A glutamate projects from a helix on our target, a PqqD family chaperone of lasso peptide biosynthesis from Streptomyces. The starting binder, a 114-residue nanobody, meets it with both a salt bridge and a backbone hydrogen bond. Every structure and binding outcome here is a computed prediction, not a measurement.

Target sequence: MSLVLSPGILTTGTGTDMILLDERRGRYWCLNTTATLTLRALLGGATPERAVLILIQRYPEISAQRAEHDVTALLESLCTARLVTQT

Starting nanobody: QVQLVESGGGLVQAEGSLRLSCLVSGDFLRIFPSGWYRQAPGKQREFVARISLLGVTSYADSVRGRFTISKDNSKKTLYLQMGSLQPEDTAVYYCRLDSSLGYWGQGTQVTVSS

Folding the sequences together gives this model.
């Protein structure tokens, strides 16, 4: 699975957080630390299951079930809002 | 659009076996955990089996040891291997992607005769 930002979507952020800007609709989305790590991994070519493993390795206090829920919820939100597309 | 299409249902005698398949559009099987539910006439839909993104499986007590959930991401297909079938397993079986919106297939009928 390959994931890319949709046309017209820009990213900005420093450190551990990210903002997605939808230029055409004038909207923005703030991603917290774990969502940012997840999206960067996915945009870099990680599979969703790899993203779950990255999360629990980086944040050992997060259960595998919680990480799975968070990765799944993020992907659903991003796809629904048309911020990302699969290639 | 997320689409799920079940197949493999039918009429089978008690102690028989069936394998259900669920074809999932796109890469959504890789994105969401997935599972099977069933609904017998006059009853509420009940959980049968689930497989996580990491491949961890879980089962309802009533089917543990008799049913096996699996998936093949390359074929975009979720499976339910049902063995040792009993009349109580008669139901419409639905596949589901485990998301906040809850994507469901249309169901496939399984009928187990005595």
């Amino acid at each position: 699975m390959s994931l890319v930002l949709s046309p017209g979507i820009l990213t900005t952020g420093t450190g551990t957080d990210m903002i997605l800007l939808d230029e055409r609709r004038g909207r923005y989305w703030c991603l917290n630390t774990t969502a940012t790590l997840t999206l960067r991994a996915l945009l870099g070519g990680a599979t969703p299951e790899r993203a779950v493993l990255i999360l629990i390795q980086r944040y050992p206090e997060i259960s595998a079930q919680r990480a799975e829920h968070d990765v799944t919820a993020l992907l659903e939100s991003l796809c629904t809002a048309r911020l990302v597309t699969q290639t | 659009q997320v689409q799920l299409v079940e197949s493999g249902g039918g009429l089978v005698q008690a102690e028989g076996s069936l394998r259900l398949s669920c074809l999932v559009s796109g890469d959504f099987l890789r994105i969401f955990p997935s599972g099977w539910y069933r609904q017998a006439p006059g009853k509420q839909r009940e959980f049968v089996a689930r497989i996580s993104l990491l491949g961890v499986t879980s089962y309802a007590d009533s089917v543990r040891g008799r049913f096996t959930i699996s998936k093949d991401n390359s074929k975009k297909t979720l499976y339910l291997q049902m063995g040792s079938l009993q009349p109580e397993d008669t139901a419409v079986y639905y596949c589901r992607l485990d998301s906040s919106l809850g994507y469901w297939g249309q169901g496939t009928q399984v009928t187990v005769s005595s």

Numbering runs sequentially along each chain, with no antibody scheme, making that glutamate the target's Glu68. Each trial mutates the template, meaning the best design so far.

## Trial 1: L54W

Is the L54W variant worth pursuing? No, it is predicted to bind worse. The binder's Leu54, in CDR2, rests against Glu49, Val52 and Leu53 on a target helix. Tryptophan gives no reliable pose, perhaps because its ring is too large for this patch.

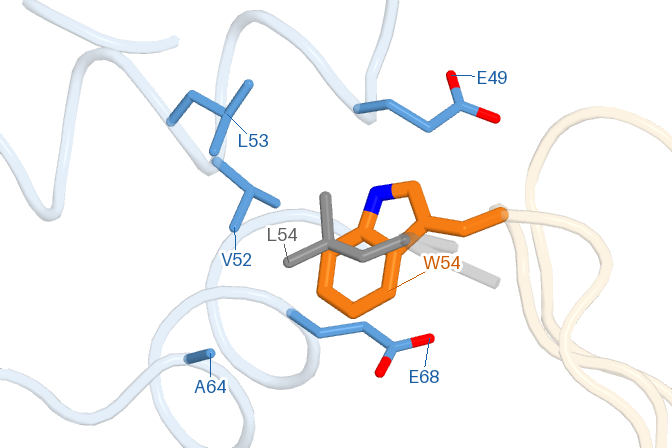
L54W, with the old side chain gray, the new one orange, and target residues including Glu49, Val52 and Leu53 blue. These views use one predicted model apiece and draw its polar contacts as dashes; the text follows the consensus of the predictions, so the two can differ.

## Trial 2: L54I

Is predicted binding preserved, improved or reduced following L54I? Reduced. Isoleucine matches leucine in size and greasiness, yet the complex becomes uncertain. It branches nearer the backbone, which suggests that shape matters against the target's Val52 and Leu53.

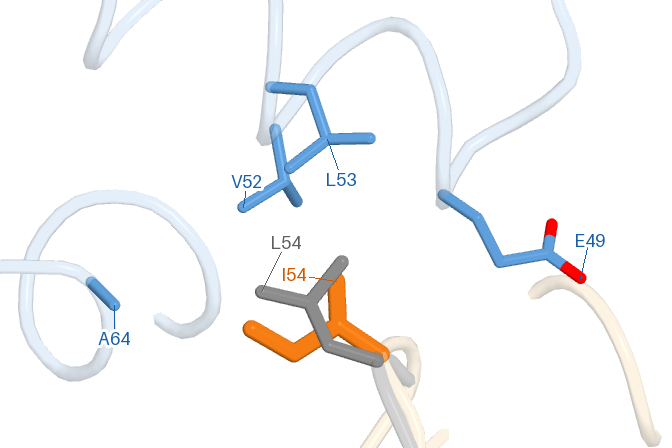
L54I beside target Glu49, Val52, Leu53 and Ala64.

## Trial 3: L54E

How does L54E affect the bound state? The modelled bound state is destabilised, and no dependable arrangement emerges. A carboxylate would probably suit neither the nonpolar patch that leucine covers nor the target's like-charged Glu49.

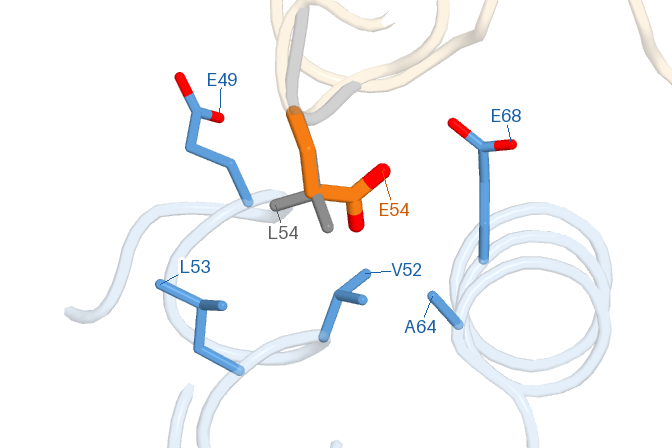
L54E laid onto the template's pose, near target Glu49, Val52 and Leu53.

## Trial 4: P33Y

On a budget that covers only improved binders, does P33Y qualify? It doesn't; predicted binding goes down. Pro33, in the binder's CDR1, lies against target Glu68 and Thr72. The variant cannot be placed with confidence, possibly because tyrosine adds bulk and releases proline's restraint on the loop.

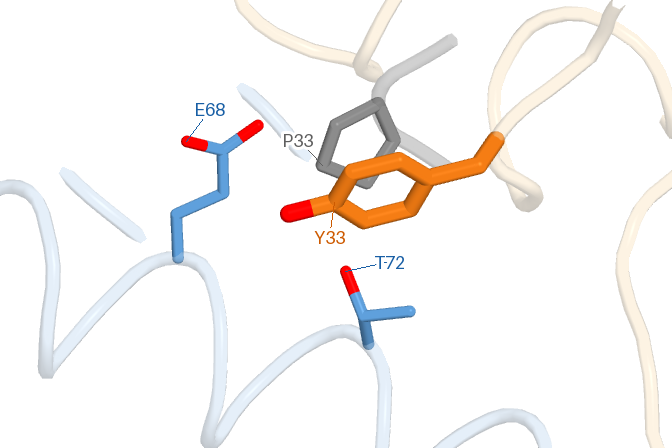
P33Y with target Glu68 and Thr72.

## Trial 5: R50L

Would R50L tighten or loosen the grip on the target? Loosen it, by prediction. The binder's Arg50, in CDR2, supplies the salt bridge to target Glu68. Leucine has no charge to offer, a plausible reason why the pose becomes unreliable.

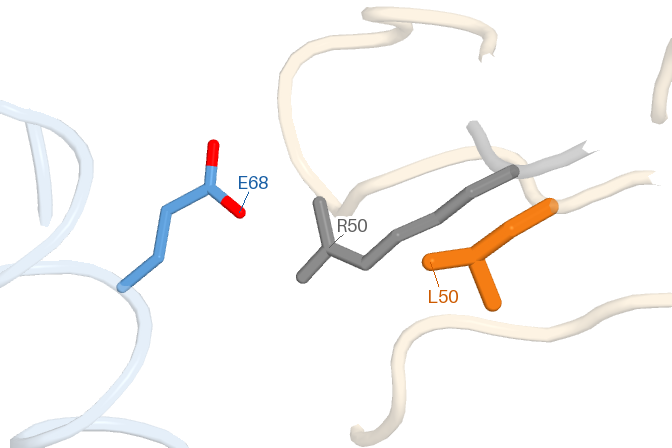
R50L with target Glu68.

## Trial 6: S99L

Could S99L cost the binder some of its grip? Yes, the modelled grip loosens. Ser99, in CDR3, only grazes the target's Glu76, and with leucine the docking is unresolved. A larger, nonpolar side chain may sit poorly beside that acid.

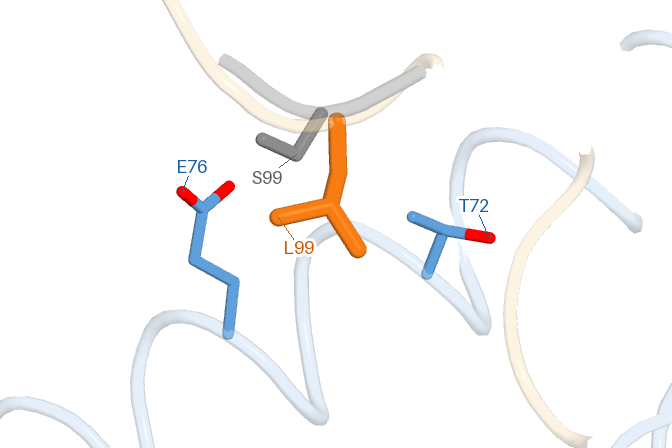
S99L laid onto the template's pose, near target Thr72 and Glu76.

## Trial 7: I31V

Is the I31V variant worth pursuing? Not for binding, which is predicted to stay about the same. Ile31, in CDR1, nestles against target Met1 and Leu75, and valine keeps those nonpolar contacts despite being a carbon smaller. The template retains isoleucine.

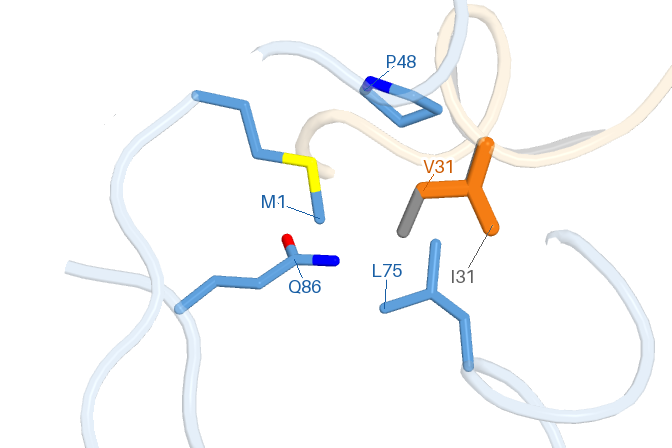
I31V among target Met1, Pro48, Leu75 and Gln86.

## Trial 8: F32L

Does F32L preserve, improve or reduce predicted binding? It reduces it. The ring of Phe32, in CDR1, lies across target Thr72 and Glu76. Leucine yields no trustworthy pose, perhaps because it cannot reproduce that flat contact with the helix.

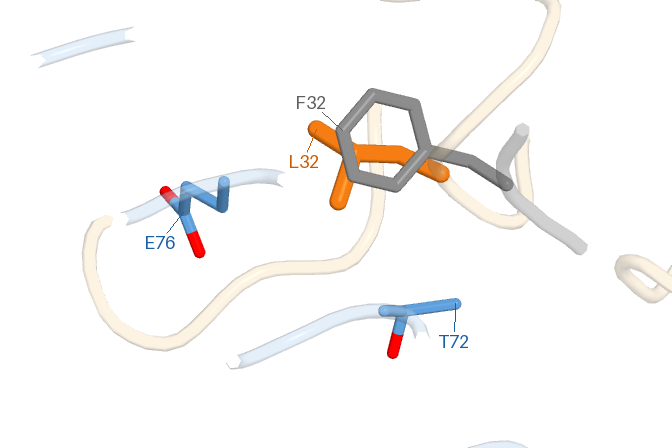
F32L with target Thr72 and Glu76.

## Trial 9: D98I

What does D98I do to the bound state? It is predicted to stabilise it, and the variant becomes the template. Aspartate and isoleucine alike only brush target Thr72 from this CDR3 position, but the binder's Tyr103 gains a hydrogen bond to target Glu76. The benefit may be indirect: removing a negative charge could help the loop settle beside an acidic helix.

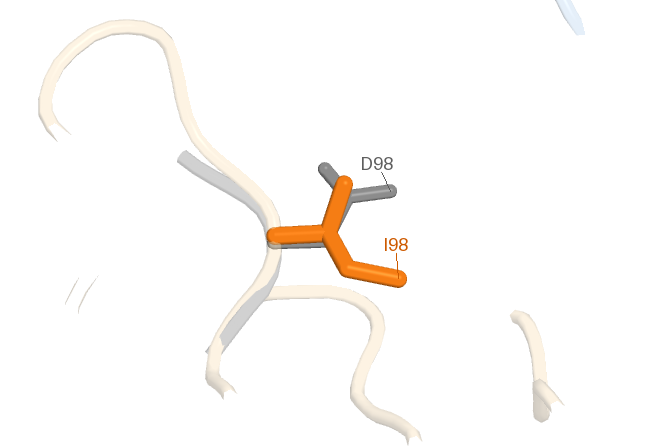
D98I, with no target residue close enough to be drawn.

## Trial 10: F32Y

If only improvements merit the expense, does F32Y qualify? It doesn't; computed binding falls. Tyrosine still meets target Thr72 but loses phenylalanine's contact with Glu76, and the binder's Tyr103 loses its hydrogen bond to that same glutamate. The added hydroxyl seems to disturb the local fit.

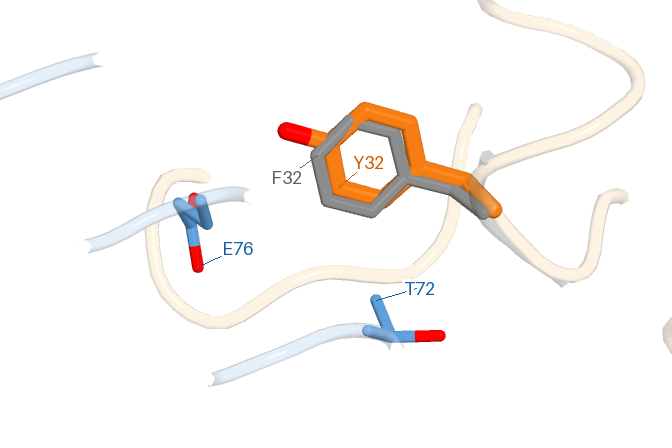
F32Y beside target Thr72 and Glu76.

## Trial 11: P33N

Would P33N tighten or loosen the predicted grip? Loosen it greatly. Proline's packing against target Glu68 and Thr72 gives way to an uncertain complex. Since small asparagine and bulky tyrosine both fare worse, proline's compact, rigid ring is probably what counts.

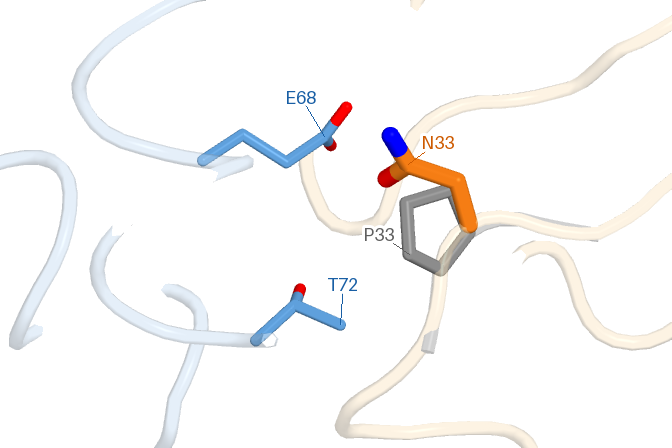
P33N laid onto the template's pose, with target Glu68 and Thr72.

## Trial 12: I31E

Could I31E weaken the binder's hold? Yes, the expected hold is far weaker. In the template, Ile31 touches target Met1 and Leu75 and makes a backbone hydrogen bond to target Thr72. Glutamate leaves no credible pose. Valine's tolerance here suggests that the position needs a nonpolar side chain.

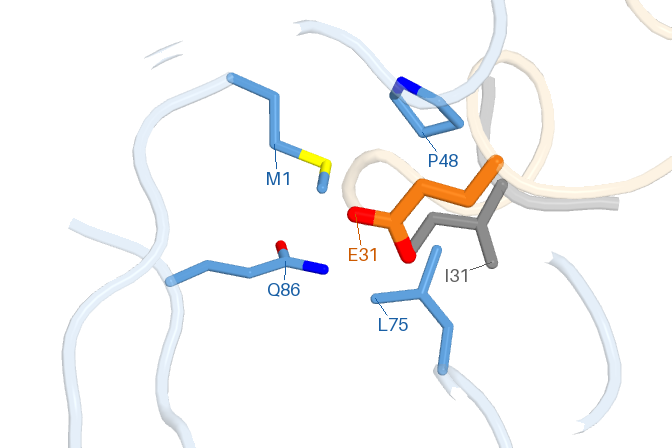
I31E laid onto the template's pose, among target Met1, Pro48, Leu75 and Gln86.

## Trial 13: L53T

Is L53T worth taking further? No, it is predicted to bind far worse. The binder's own Leu53, in CDR2, leans on target Pro48 and Glu68, with a backbone hydrogen bond to the latter. With threonine the placement is doubtful. This shorter, more polar residue may lose the packing that holds the backbone in position.

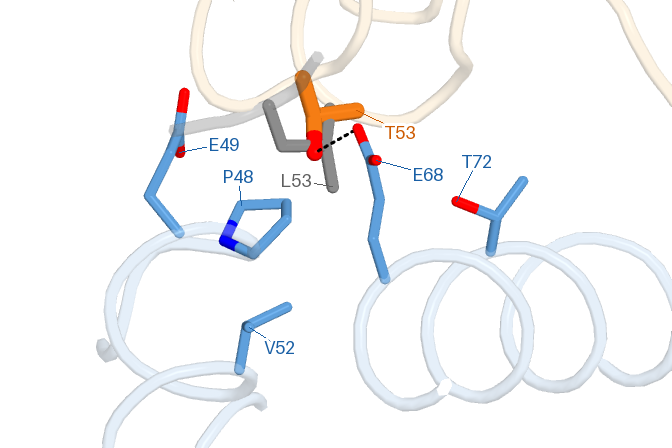
The binder's L53T mutation, with target residues including Pro48 and Glu68.

## Trial 14: S99P

Is modelled binding preserved, improved or reduced after S99P? Sharply reduced. In the current template, Ser99 hydrogen-bonds to target Glu76. Proline has neither a hydroxyl nor a backbone NH to donate and may bend CDR3, which could explain why no convincing complex appears.

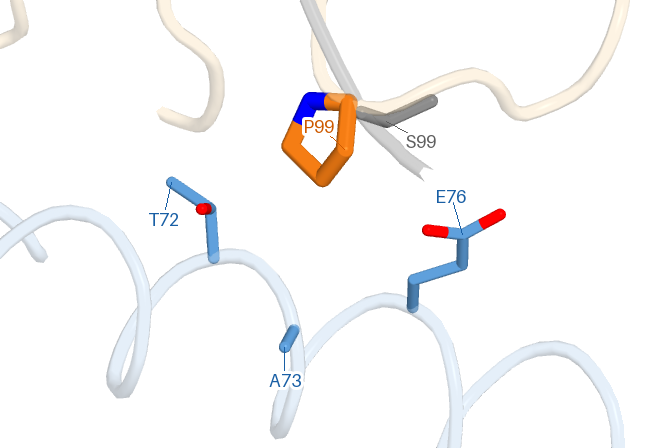
S99P near target Thr72, Ala73 and Glu76.

## Trial 15: L54Y

How would you characterise the impact of L54Y on the bound state? It is predicted to be strongly destabilising. Leucine's fit against target Glu49, Val52 and Leu53 is replaced by no clear pose. Taken with tryptophan, isoleucine and glutamate, this points to a patch that prefers leucine's particular nonpolar shape.

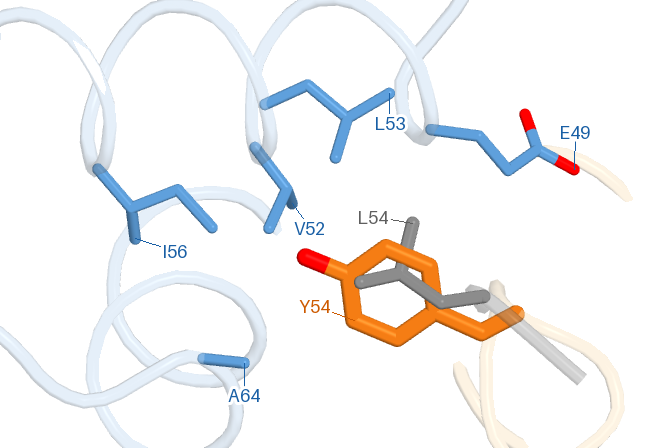
L54Y with target residues including Glu49, Val52, Leu53 and Ile56.

## Trial 16: R30E

With funds only for better binders, does R30E qualify? It qualifies; predicted binding goes up, and R30E joins D98I in the template. Arg30, in CDR1, merely skims target Met1, Thr47, Pro48 and Glu49, whereas glutamate settles against Pro48. Meanwhile the binder's Leu54 loses its packing with target Glu49. The shorter side chain may fit better, though these contacts do not fully explain the gain.

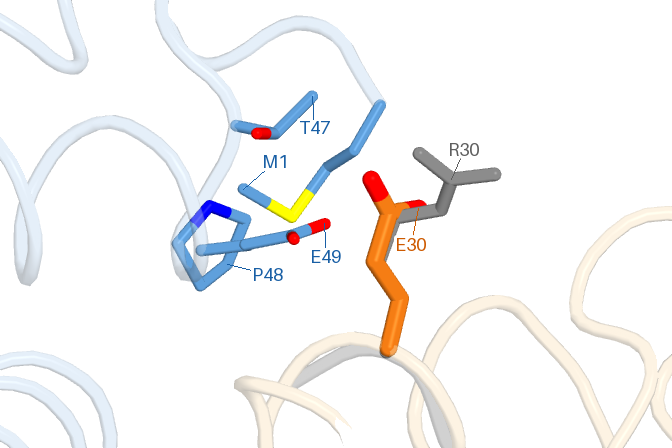
R30E beside target Met1, Thr47, Pro48 and Glu49.

## Trial 17: D27M

Would D27M tighten or loosen the grip? It is predicted to tighten it greatly, and the mutation is kept. Asp27, in CDR1, contacts target Met1, while methionine lies against target Cys79, Thr80 and Gln86. The binder's neighbouring Phe28 gains packing with target Met1 and Gln86, plus a backbone hydrogen bond to Gln86.

In exchange, the binder's Pro33 loses its contact with target Glu68, and its Ser100 gives up hydrogen bonding to target Glu76. The flexible, nonpolar methionine probably lets CDR1 seat itself near the target's C-terminal strand, outweighing those losses.

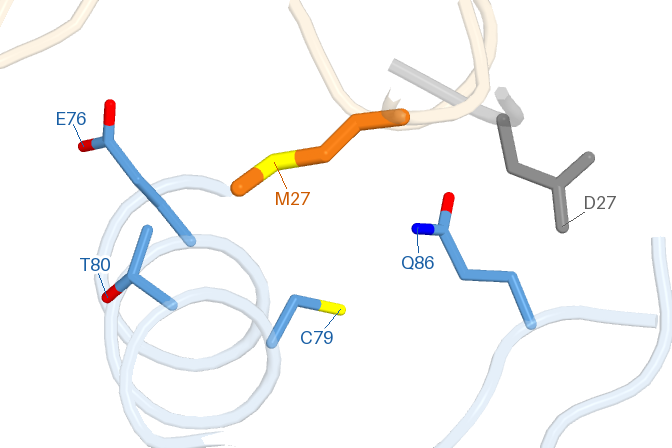
D27M, with the old binder laid onto the new pose, near target Glu76, Cys79, Thr80 and Gln86.

## The resulting design

The best design overall is D27M/R30E/D98I. It is predicted to bind far better than the starting nanobody, through a confidently modelled interface.

Final sequence: QVQLVESGGGLVQAEGSLRLSCLVSGMFLEIFPSGWYRQAPGKQREFVARISLLGVTSYADSVRGRFTISKDNSKKTLYLQMGSLQPEDTAVYYCRLISSLGYWGQGTQVTVSS

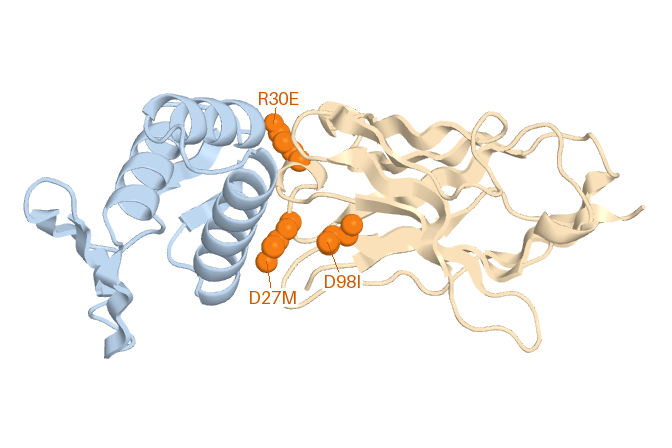
The whole final complex, with the target pale blue, the binder pale orange and the side chains that differ from the start as orange spheres.

## What this target wants

In CDR1, the predictions favor mostly nonpolar side chains. The binder's Met27 and Phe28 cover the area around target Gln86, while its Ile31, Phe32 and Pro33 gather at target Thr72. Position 31 also reaches target Leu75 and accepts valine. At position 30, glutamate is preferred to arginine, and in the final model it touches target Pro48 and hydrogen-bonds to the backbone of target Met1.

In CDR2, they favor leucine at both 53 and 54, with the binder's Ser52 and the backbone of its Leu53 hydrogen-bonding to target Glu68. Arg50 is worth keeping, although its salt bridge is absent from the final interface. In CDR3, they favor isoleucine over aspartate at 98, with Ser99 and Tyr103 hydrogen-bonding to target Glu76 and the binder's Leu101 packed alongside.

The predictions argue against a negative charge at binder positions 31 or 54, aromatic rings at 54, branching close to the backbone at 53 or 54, and leucine or proline at 99. They also discourage replacing Phe32 or Pro33. Even changes as conservative as L54I and F32Y weaken computed binding, so shape appears to matter here alongside chemistry.